Client: The target is a bacterial Pleckstrin homology domain-containing protein from Bacillaceae.

Target sequence: MKTILFEENQLVITLSGFELVLGLKHKIEVPYREIKDVSIEDVHQFLWKIYGTHVGASKYGYFKKDGVNYFMATSTHNGNLVLTLNNHKYDKIILEVDHVEDVLQQIQNKLRTHI

Starting nanobody, numbered sequentially: EVQLVESGGGLVQPGGSLRLSCAASGFYIRYTWMSWVRQAPGKGLEWIGRIAIDGSTNYNPSLKSLVTISRDNSKNTLYLQMNSLRAEDTATYYCARLYVRGPDYPFDAAIWGQGTTVTVSS

The predicted pose of the binder on its target:
């Protein structure tokens, strides 16, 4: 299970249960100023697993391709939340989340109100 | 992979009309700001207009009477309707997905298409 908390100046992404075990990561803090873009995408591309879990369509943990660092927490290829970041450990964070359209809108609102 | 592909360009006579298409794959245009831009031979880029997530449009004032931007979210396709075409409208036309933080910068796009060429000549 993953939770997205909207703090004053950052997102906090928390993984728990099996997703914590599969991704070997509990919490990721992402300042709003470091989020360049957010979208909903279908992610089919091959990524090199650095650590975590990759079984079928499921990817959890740290992945890399062509110099781009990814944190993944997905079980499907389609309809994933994609964060594109500047000056963060990860260049992209890709998550399967419930109510992804609502989450997208909340993030978009935060980005437009933080310079 | 995330892609934009323009189509519908070609040769058209002055006074004619043309509708360009921009097919998106790998993402959903309904959740993004989209834009049309053109480049005439030997000239810089010229912003045509944009469509917001809610479907509202903004246009370059000099082109507003000649163009209409629309989309079909079920086909994941953006359109540019152009009317009363003139020789000066000869250009390569590009669609683009805009960054969330940069919708006020018409040339700072997250993704560009390859372009489609429109030639207005008799």

Consultant: All structures and binding outcomes here are computed predictions, not measurements.

Client: Would a binder with Y28->I and R101->D outcompete the starting design?

Consultant: No, it is predicted to lose. Originally, binder Y28 rests against target I40 and hydrogen-bonds to D42, while binder R101 hydrogen-bonds to the target backbone at Y32, I35 and H114. Aspartate cannot donate such bonds, but the mutant has no reliable pose, and neither mutation can be blamed alone.

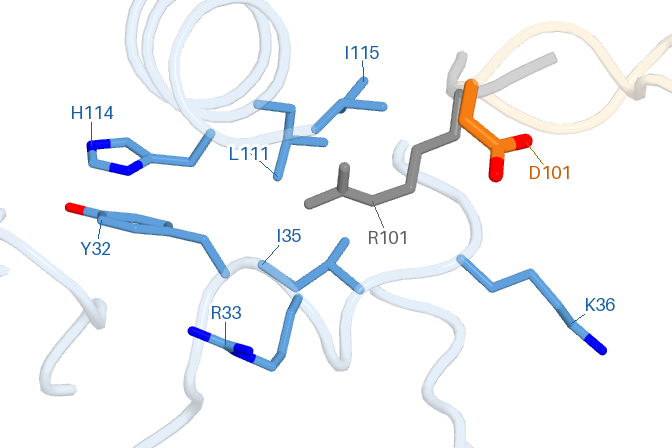
R101->D (old side chain gray, new orange) is shown with target residues in blue, including Y32, I35 and H114. Each close-up shows one of several predicted models, with close polar atoms joined by dashes; the discussion ignores those that don't recur across predictions.

Client: If P103->V were adopted, would it be worth keeping?

Consultant: Yes, predicted binding improves greatly. The CDR3 proline has no consistent contact, whereas valine packs against target R112, as binder W33 and V100 now do too. Together they may form a nonpolar patch around that arginine's hydrocarbon stem. This mutant becomes the incumbent, the design on which further mutations build.

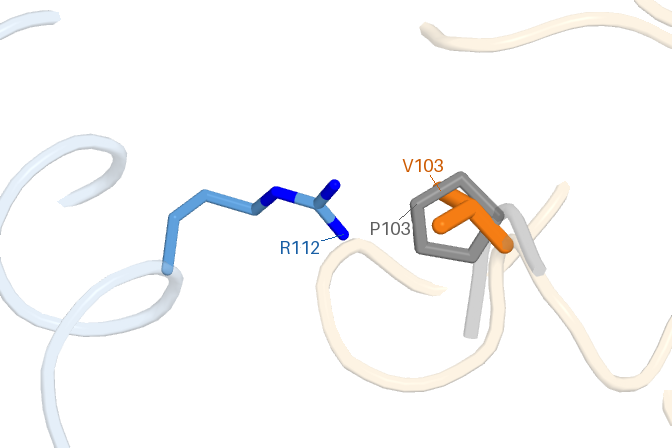
P103->V is shown with target R112.

Client: Do W33->S and V100->Q impair binding?

Consultant: No, modelled binding is left about intact. In CDR1, serine gives up tryptophan's contact with target R112. In CDR3, glutamine also leaves R112 but keeps target L111 and hydrogen-bonds to the Q108 backbone, while binder R101 picks up target K36. Gains may offset losses, and the incumbent stays.

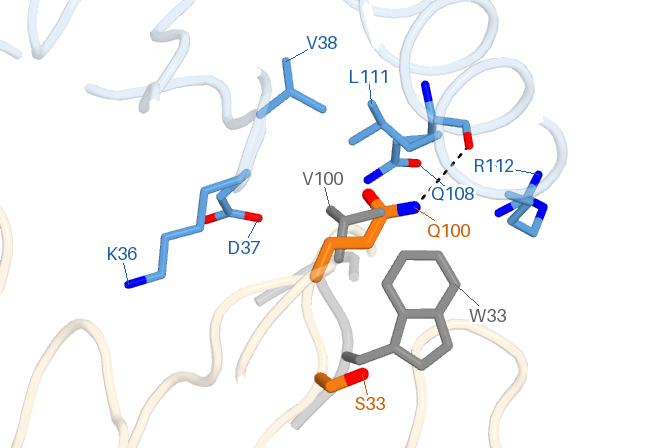
V100->Q and W33->S are shown with target residues including Q108, L111 and R112.

Client: What's the verdict on R97->F?

Consultant: Unfavorable: much weaker predicted binding. This CDR3 arginine forms salt bridges with target D37 and E41, and the mutant cannot be placed with confidence. An uncharged ring probably leaves those acidic strand residues without their partner.

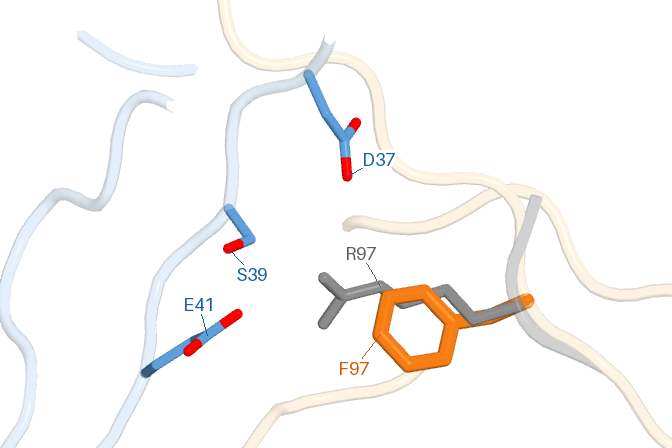
R97->F, laid onto the earlier design's pose, is shown with target D37, S39 and E41.

Client: Is R101->Y expected to enhance or reduce affinity?

Consultant: It is expected to reduce it sharply. The CDR3 arginine lies against target L111 and bonds to the backbone of Y32, I35 and H114. No dependable pose emerges with tyrosine, whose hydroxyl presumably cannot replace arginine's fan of hydrogen-bond donors.

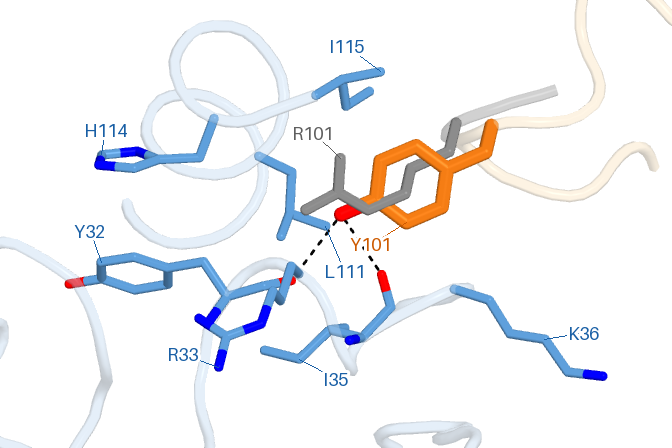
R101->Y is shown with target residues including Y32, I35, L111 and H114.

Client: Could Y28->R give a tighter hold?

Consultant: No, the modelled hold is looser. This CDR1 position trades its hydrogen bond with target D42 for a salt bridge but stops covering I40, and binder V100 loses its packing against target R112. Charge pairing apparently does not repay the lost nonpolar contact.

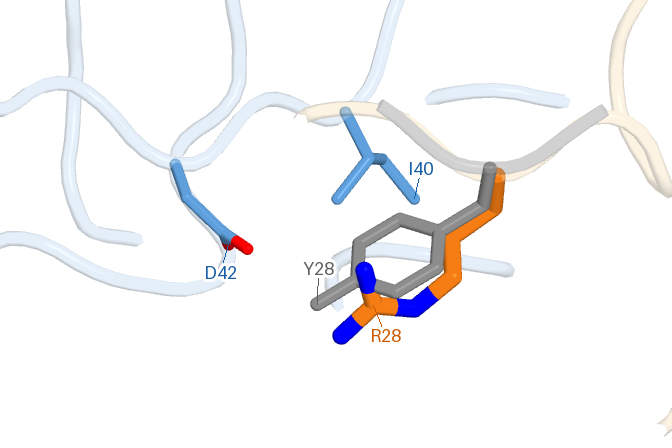
Y28->R is shown with target I40 and D42.

Client: Would the W33->E mutant outcompete the incumbent?

Consultant: No, it would be expected to lose. Binder positions 33 and 100 both stop packing against target R112, although binder V100 and R101 gain backbone bonds to target K36. Glutamate could in principle pair with R112, yet it finds no stable partner.

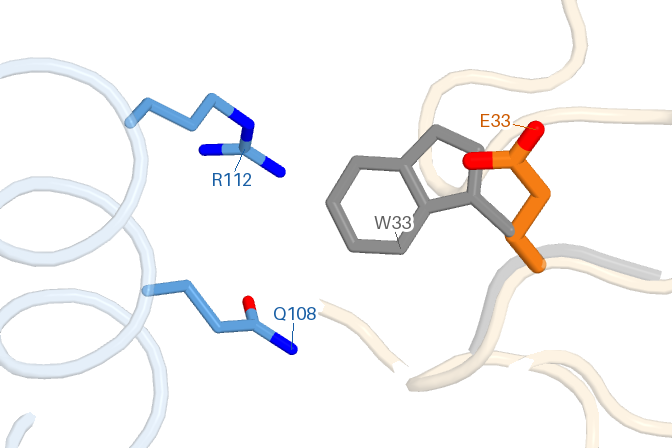
W33->E is shown with target Q108 and R112.

Client: Would G26->K be worth keeping?

Consultant: Yes, computed binding improves. This CDR1 position retains its backbone bond with target D42, and the new side chain reaches H44 in a target loop. Binder Y28 also settles against target D42. The added surface seems to outweigh binder W33 leaving target R112. The incumbent now carries G26->K and P103->V.

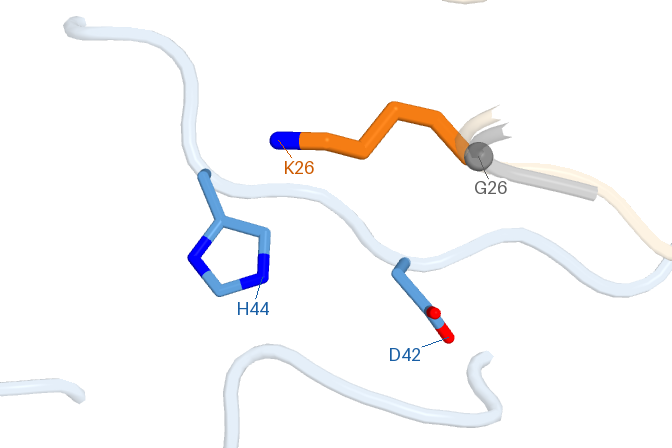
G26->K is shown with target D42 and H44.

Client: Do Y28->F and Y31->V impair binding?

Consultant: Yes, predicted binding is severely impaired. Both CDR1 residues still touch target I40, and valine keeps L104, but the tyrosines' hydrogen bonds to target D42 and E101 disappear. A new backbone bond to I40 and a salt bridge from binder R30 to target E101 do not compensate. The hydroxyls probably matter, though their separate contributions are unresolved.

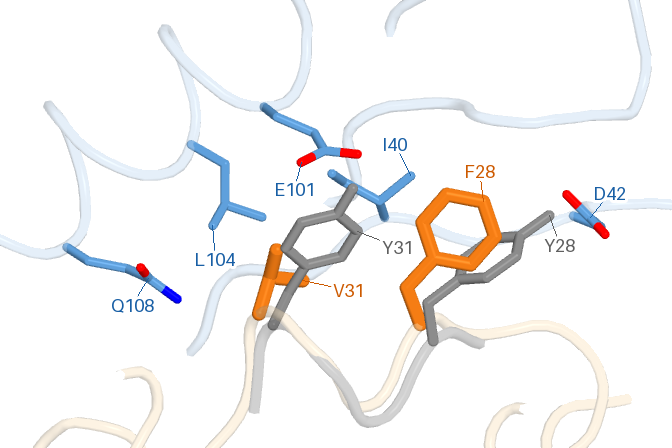
Y31->V and Y28->F are shown with target I40, D42, E101, L104 and Q108.

Client: What's the binding verdict on V100->I?

Consultant: Unfavorable: weaker binding is predicted. Isoleucine still meets target L111 and R112 but loses valine's contact with Q108 and its backbone hydrogen bond to R112. The bulkier branched side chain may sit less comfortably against this helix.

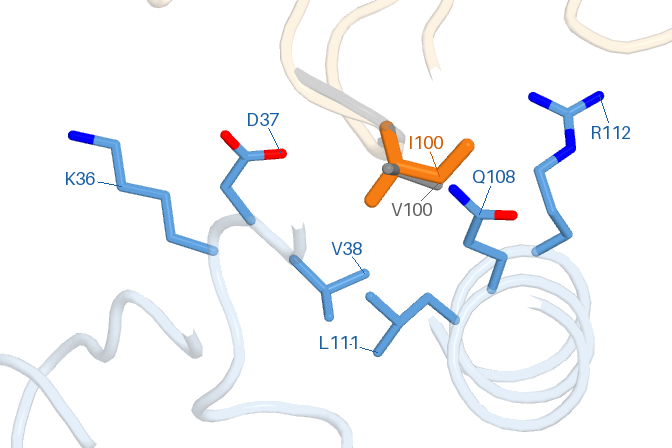
V100->I is shown with target residues including Q108, L111 and R112.

Client: Should R101->F enhance or reduce affinity?

Consultant: A large reduction is expected. Phenylalanine leans on target L111 and I115 but makes none of arginine's hydrogen bonds to the target backbone, and binder V100 parts from target R112. Hydrophobic contact seems a poor substitute for those bonds.

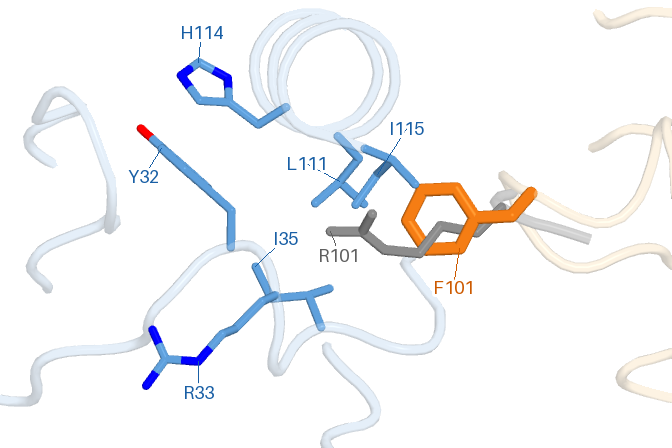
R101->F is shown with target residues including Y32, L111, H114 and I115.

Client: Could R97->M with Y99->N tighten the hold?

Consultant: No, the predicted hold is far looser. In the incumbent's CDR3, R97 pairs with target D37 and E41, and Y99 lies against target K36 and D37. The mutant has no trustworthy pose. Losing the positive charge is a plausible cause, given R97->F, but this pair does not isolate it.

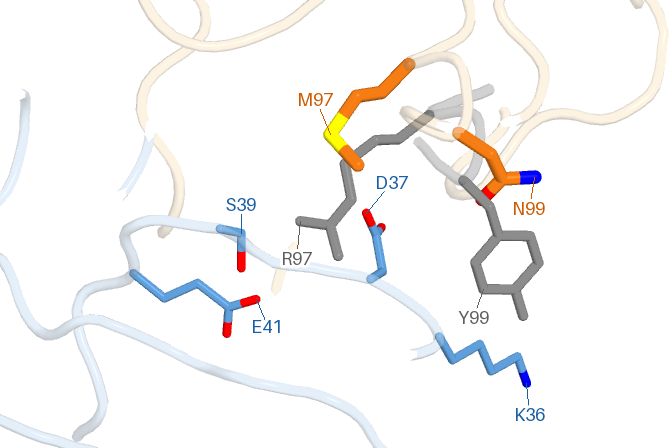
R97->M and Y99->N are shown with target K36, D37, S39 and E41.

Client: Would Y28->M outcompete the incumbent?

Consultant: No, the prediction has it losing. Methionine preserves contact with target I40 but neither touches nor bonds to D42. Hydrogen bonds from binder V100 to target R112 and binder R101 to target L111 also go. Taken with Y28->R, this suggests tyrosine suits the site by serving I40 and D42 at once.

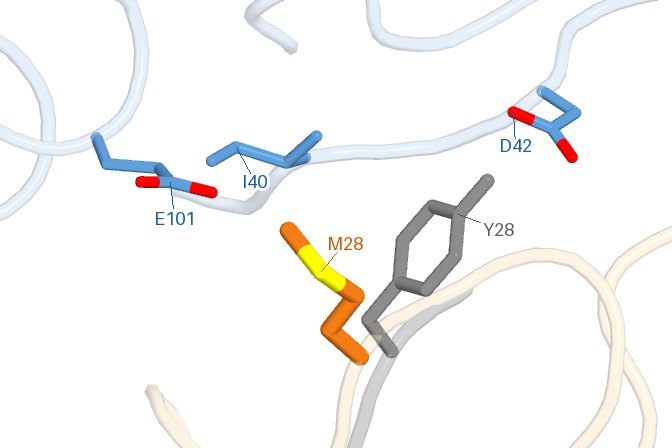
Y28->M is shown with target I40, D42 and E101.

Client: If L98->Y were adopted, would it be worth keeping?

Consultant: No, modelled binding declines. The CDR3 leucine has no lasting target contact, and tyrosine only grazes target D37. Target R112 regains binder W33 but loses its hydrogen bond to the backbone of binder V100. These contacts do not clearly explain the decline.

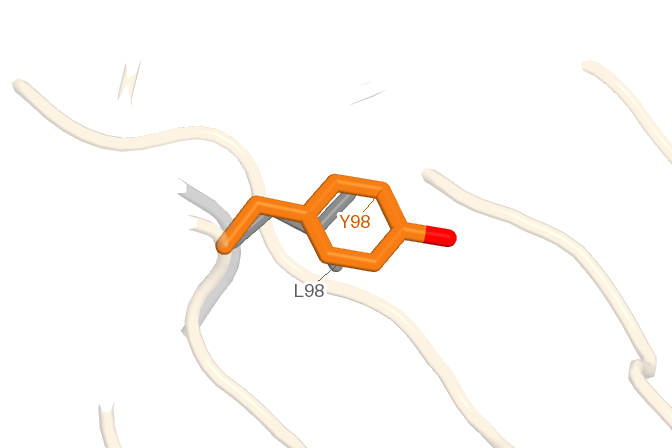
L98->Y is shown with no target residue close enough to draw.

Client: Do I53->T and R97->M impair binding?

Consultant: Yes, heavily, according to the prediction. In the incumbent, I53 in CDR2 merely brushes target Q108, while R97 holds target D37 and E41. The mutant's placement is uncertain. Suspicion again falls on the missing charge, though threonine may contribute.

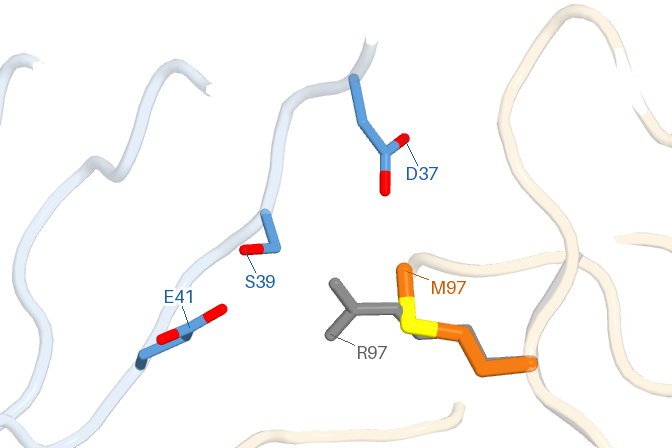
R97->M, laid onto the earlier design's pose, is shown with target D37, S39 and E41.

Client: What's the verdict on I53->V with Y99->N?

Consultant: Favorable: stronger predicted binding. Like their predecessors, valine skims target Q108 and asparagine sits against target K36 and D37. Elsewhere, binder R101 exchanges target L111 for packing and a backbone bond with K36, and binder W33 returns to target R112, which loses its bond to binder V100.

CDR3 may be settling differently, but neither mutation earns sole credit. Both join the incumbent. Since Y99->N is tolerated here, R97->M looks the likelier culprit in their earlier pairing.

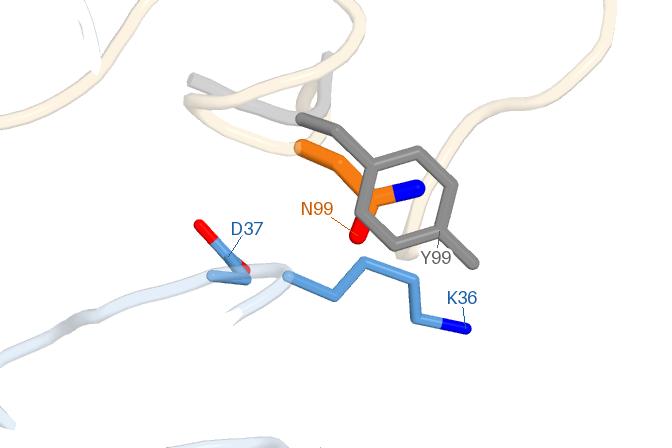
Y99->N is shown with target K36 and D37.

Client: On this incumbent, is R101->Y expected to enhance or reduce affinity?

Consultant: It is expected to reduce it greatly. Arginine's bonds to the target backbone at Y32, I35, K36 and H114 give way to a glancing contact with R33. Binder V100 also loses target D37 and Q108, suggesting that arginine helps position its neighbor.

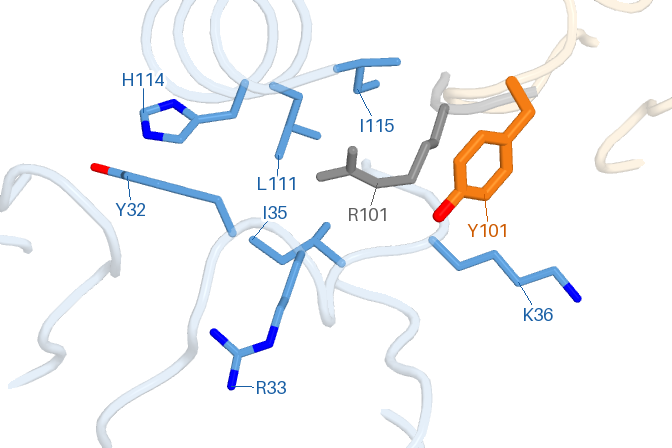
R101->Y is shown with target residues including Y32, R33, I35, K36 and H114.

Client: Could T32->S with R97->K give a tighter hold?

Consultant: No, the computed hold stays similar. Neither residue at CDR1 position 32 engages the target consistently. Lysine keeps the salt bridge to target D37 but not E41, and binder R101 regains target L111. Positive charge at binder position 97 therefore seems more important than arginine itself. The incumbent stays.

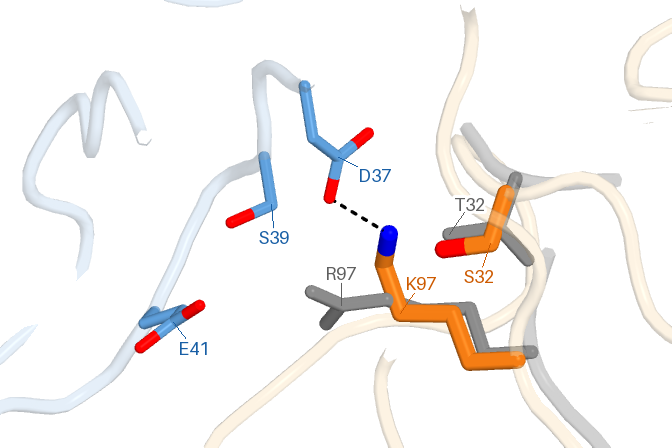
R97->K and T32->S are shown with target D37, S39 and E41.

Client: Would a mutant with Y28->H and N99->Q outcompete the incumbent?

Consultant: No, it is predicted to lose by a wide margin. Histidine loses target D42 and scarcely reaches I40, while glutamine has only faint contact with target K36 and D37. Binder R101 shifts from target K36 to L111. Both mutated sites loosen, so either could be responsible.

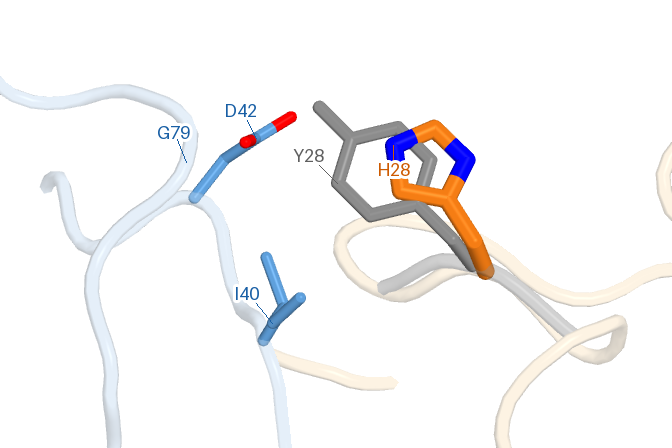
Y28->H is shown with target I40, D42 and G79.

Client: Which design is best overall?

Consultant: The one carrying G26->K, I53->V, Y99->N and P103->V. It is predicted to bind far better than the start, with a confidently modelled interface.

Final sequence: EVQLVESGGGLVQPGGSLRLSCAASKFYIRYTWMSWVRQAPGKGLEWIGRIAVDGSTNYNPSLKSLVTISRDNSKNTLYLQMNSLRAEDTATYYCARLNVRGVDYPFDAAIWGQGTTVTVSS

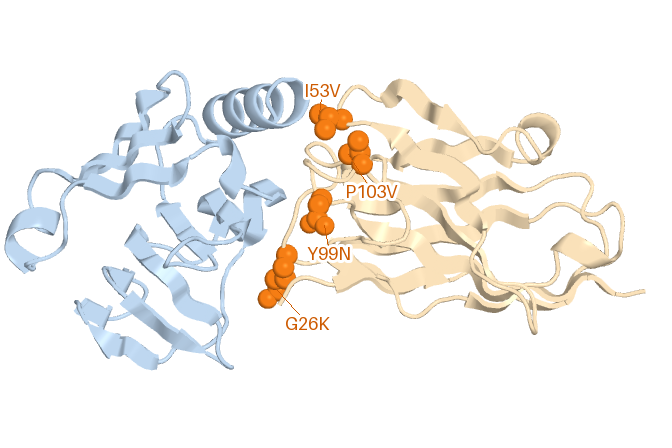
The final complex is shown with the target pale blue, the binder pale orange and side chains differing from the start as orange spheres.

Client: What does this target want from a binder?

Consultant: In CDR3, the predictions favor a positive charge at 97 facing target D37 and E41, and arginine at 101 to donate hydrogen bonds to the target backbone. They favor compact valines at binder positions 100 and 103 against the target helix bearing R112. Asparagine suits binder position 99, at least alongside valine at 53.

In CDR1, they favor tyrosines at 28 and 31, which cover target I40 while bonding to D42 and E101, and lysine at 26 reaching target H44.

They argue against uncharged residues at binder position 97, aromatic rings at 101 and replacing those CDR1 tyrosines, and also against glutamate at 33, tyrosine at 98 and isoleucine at 100.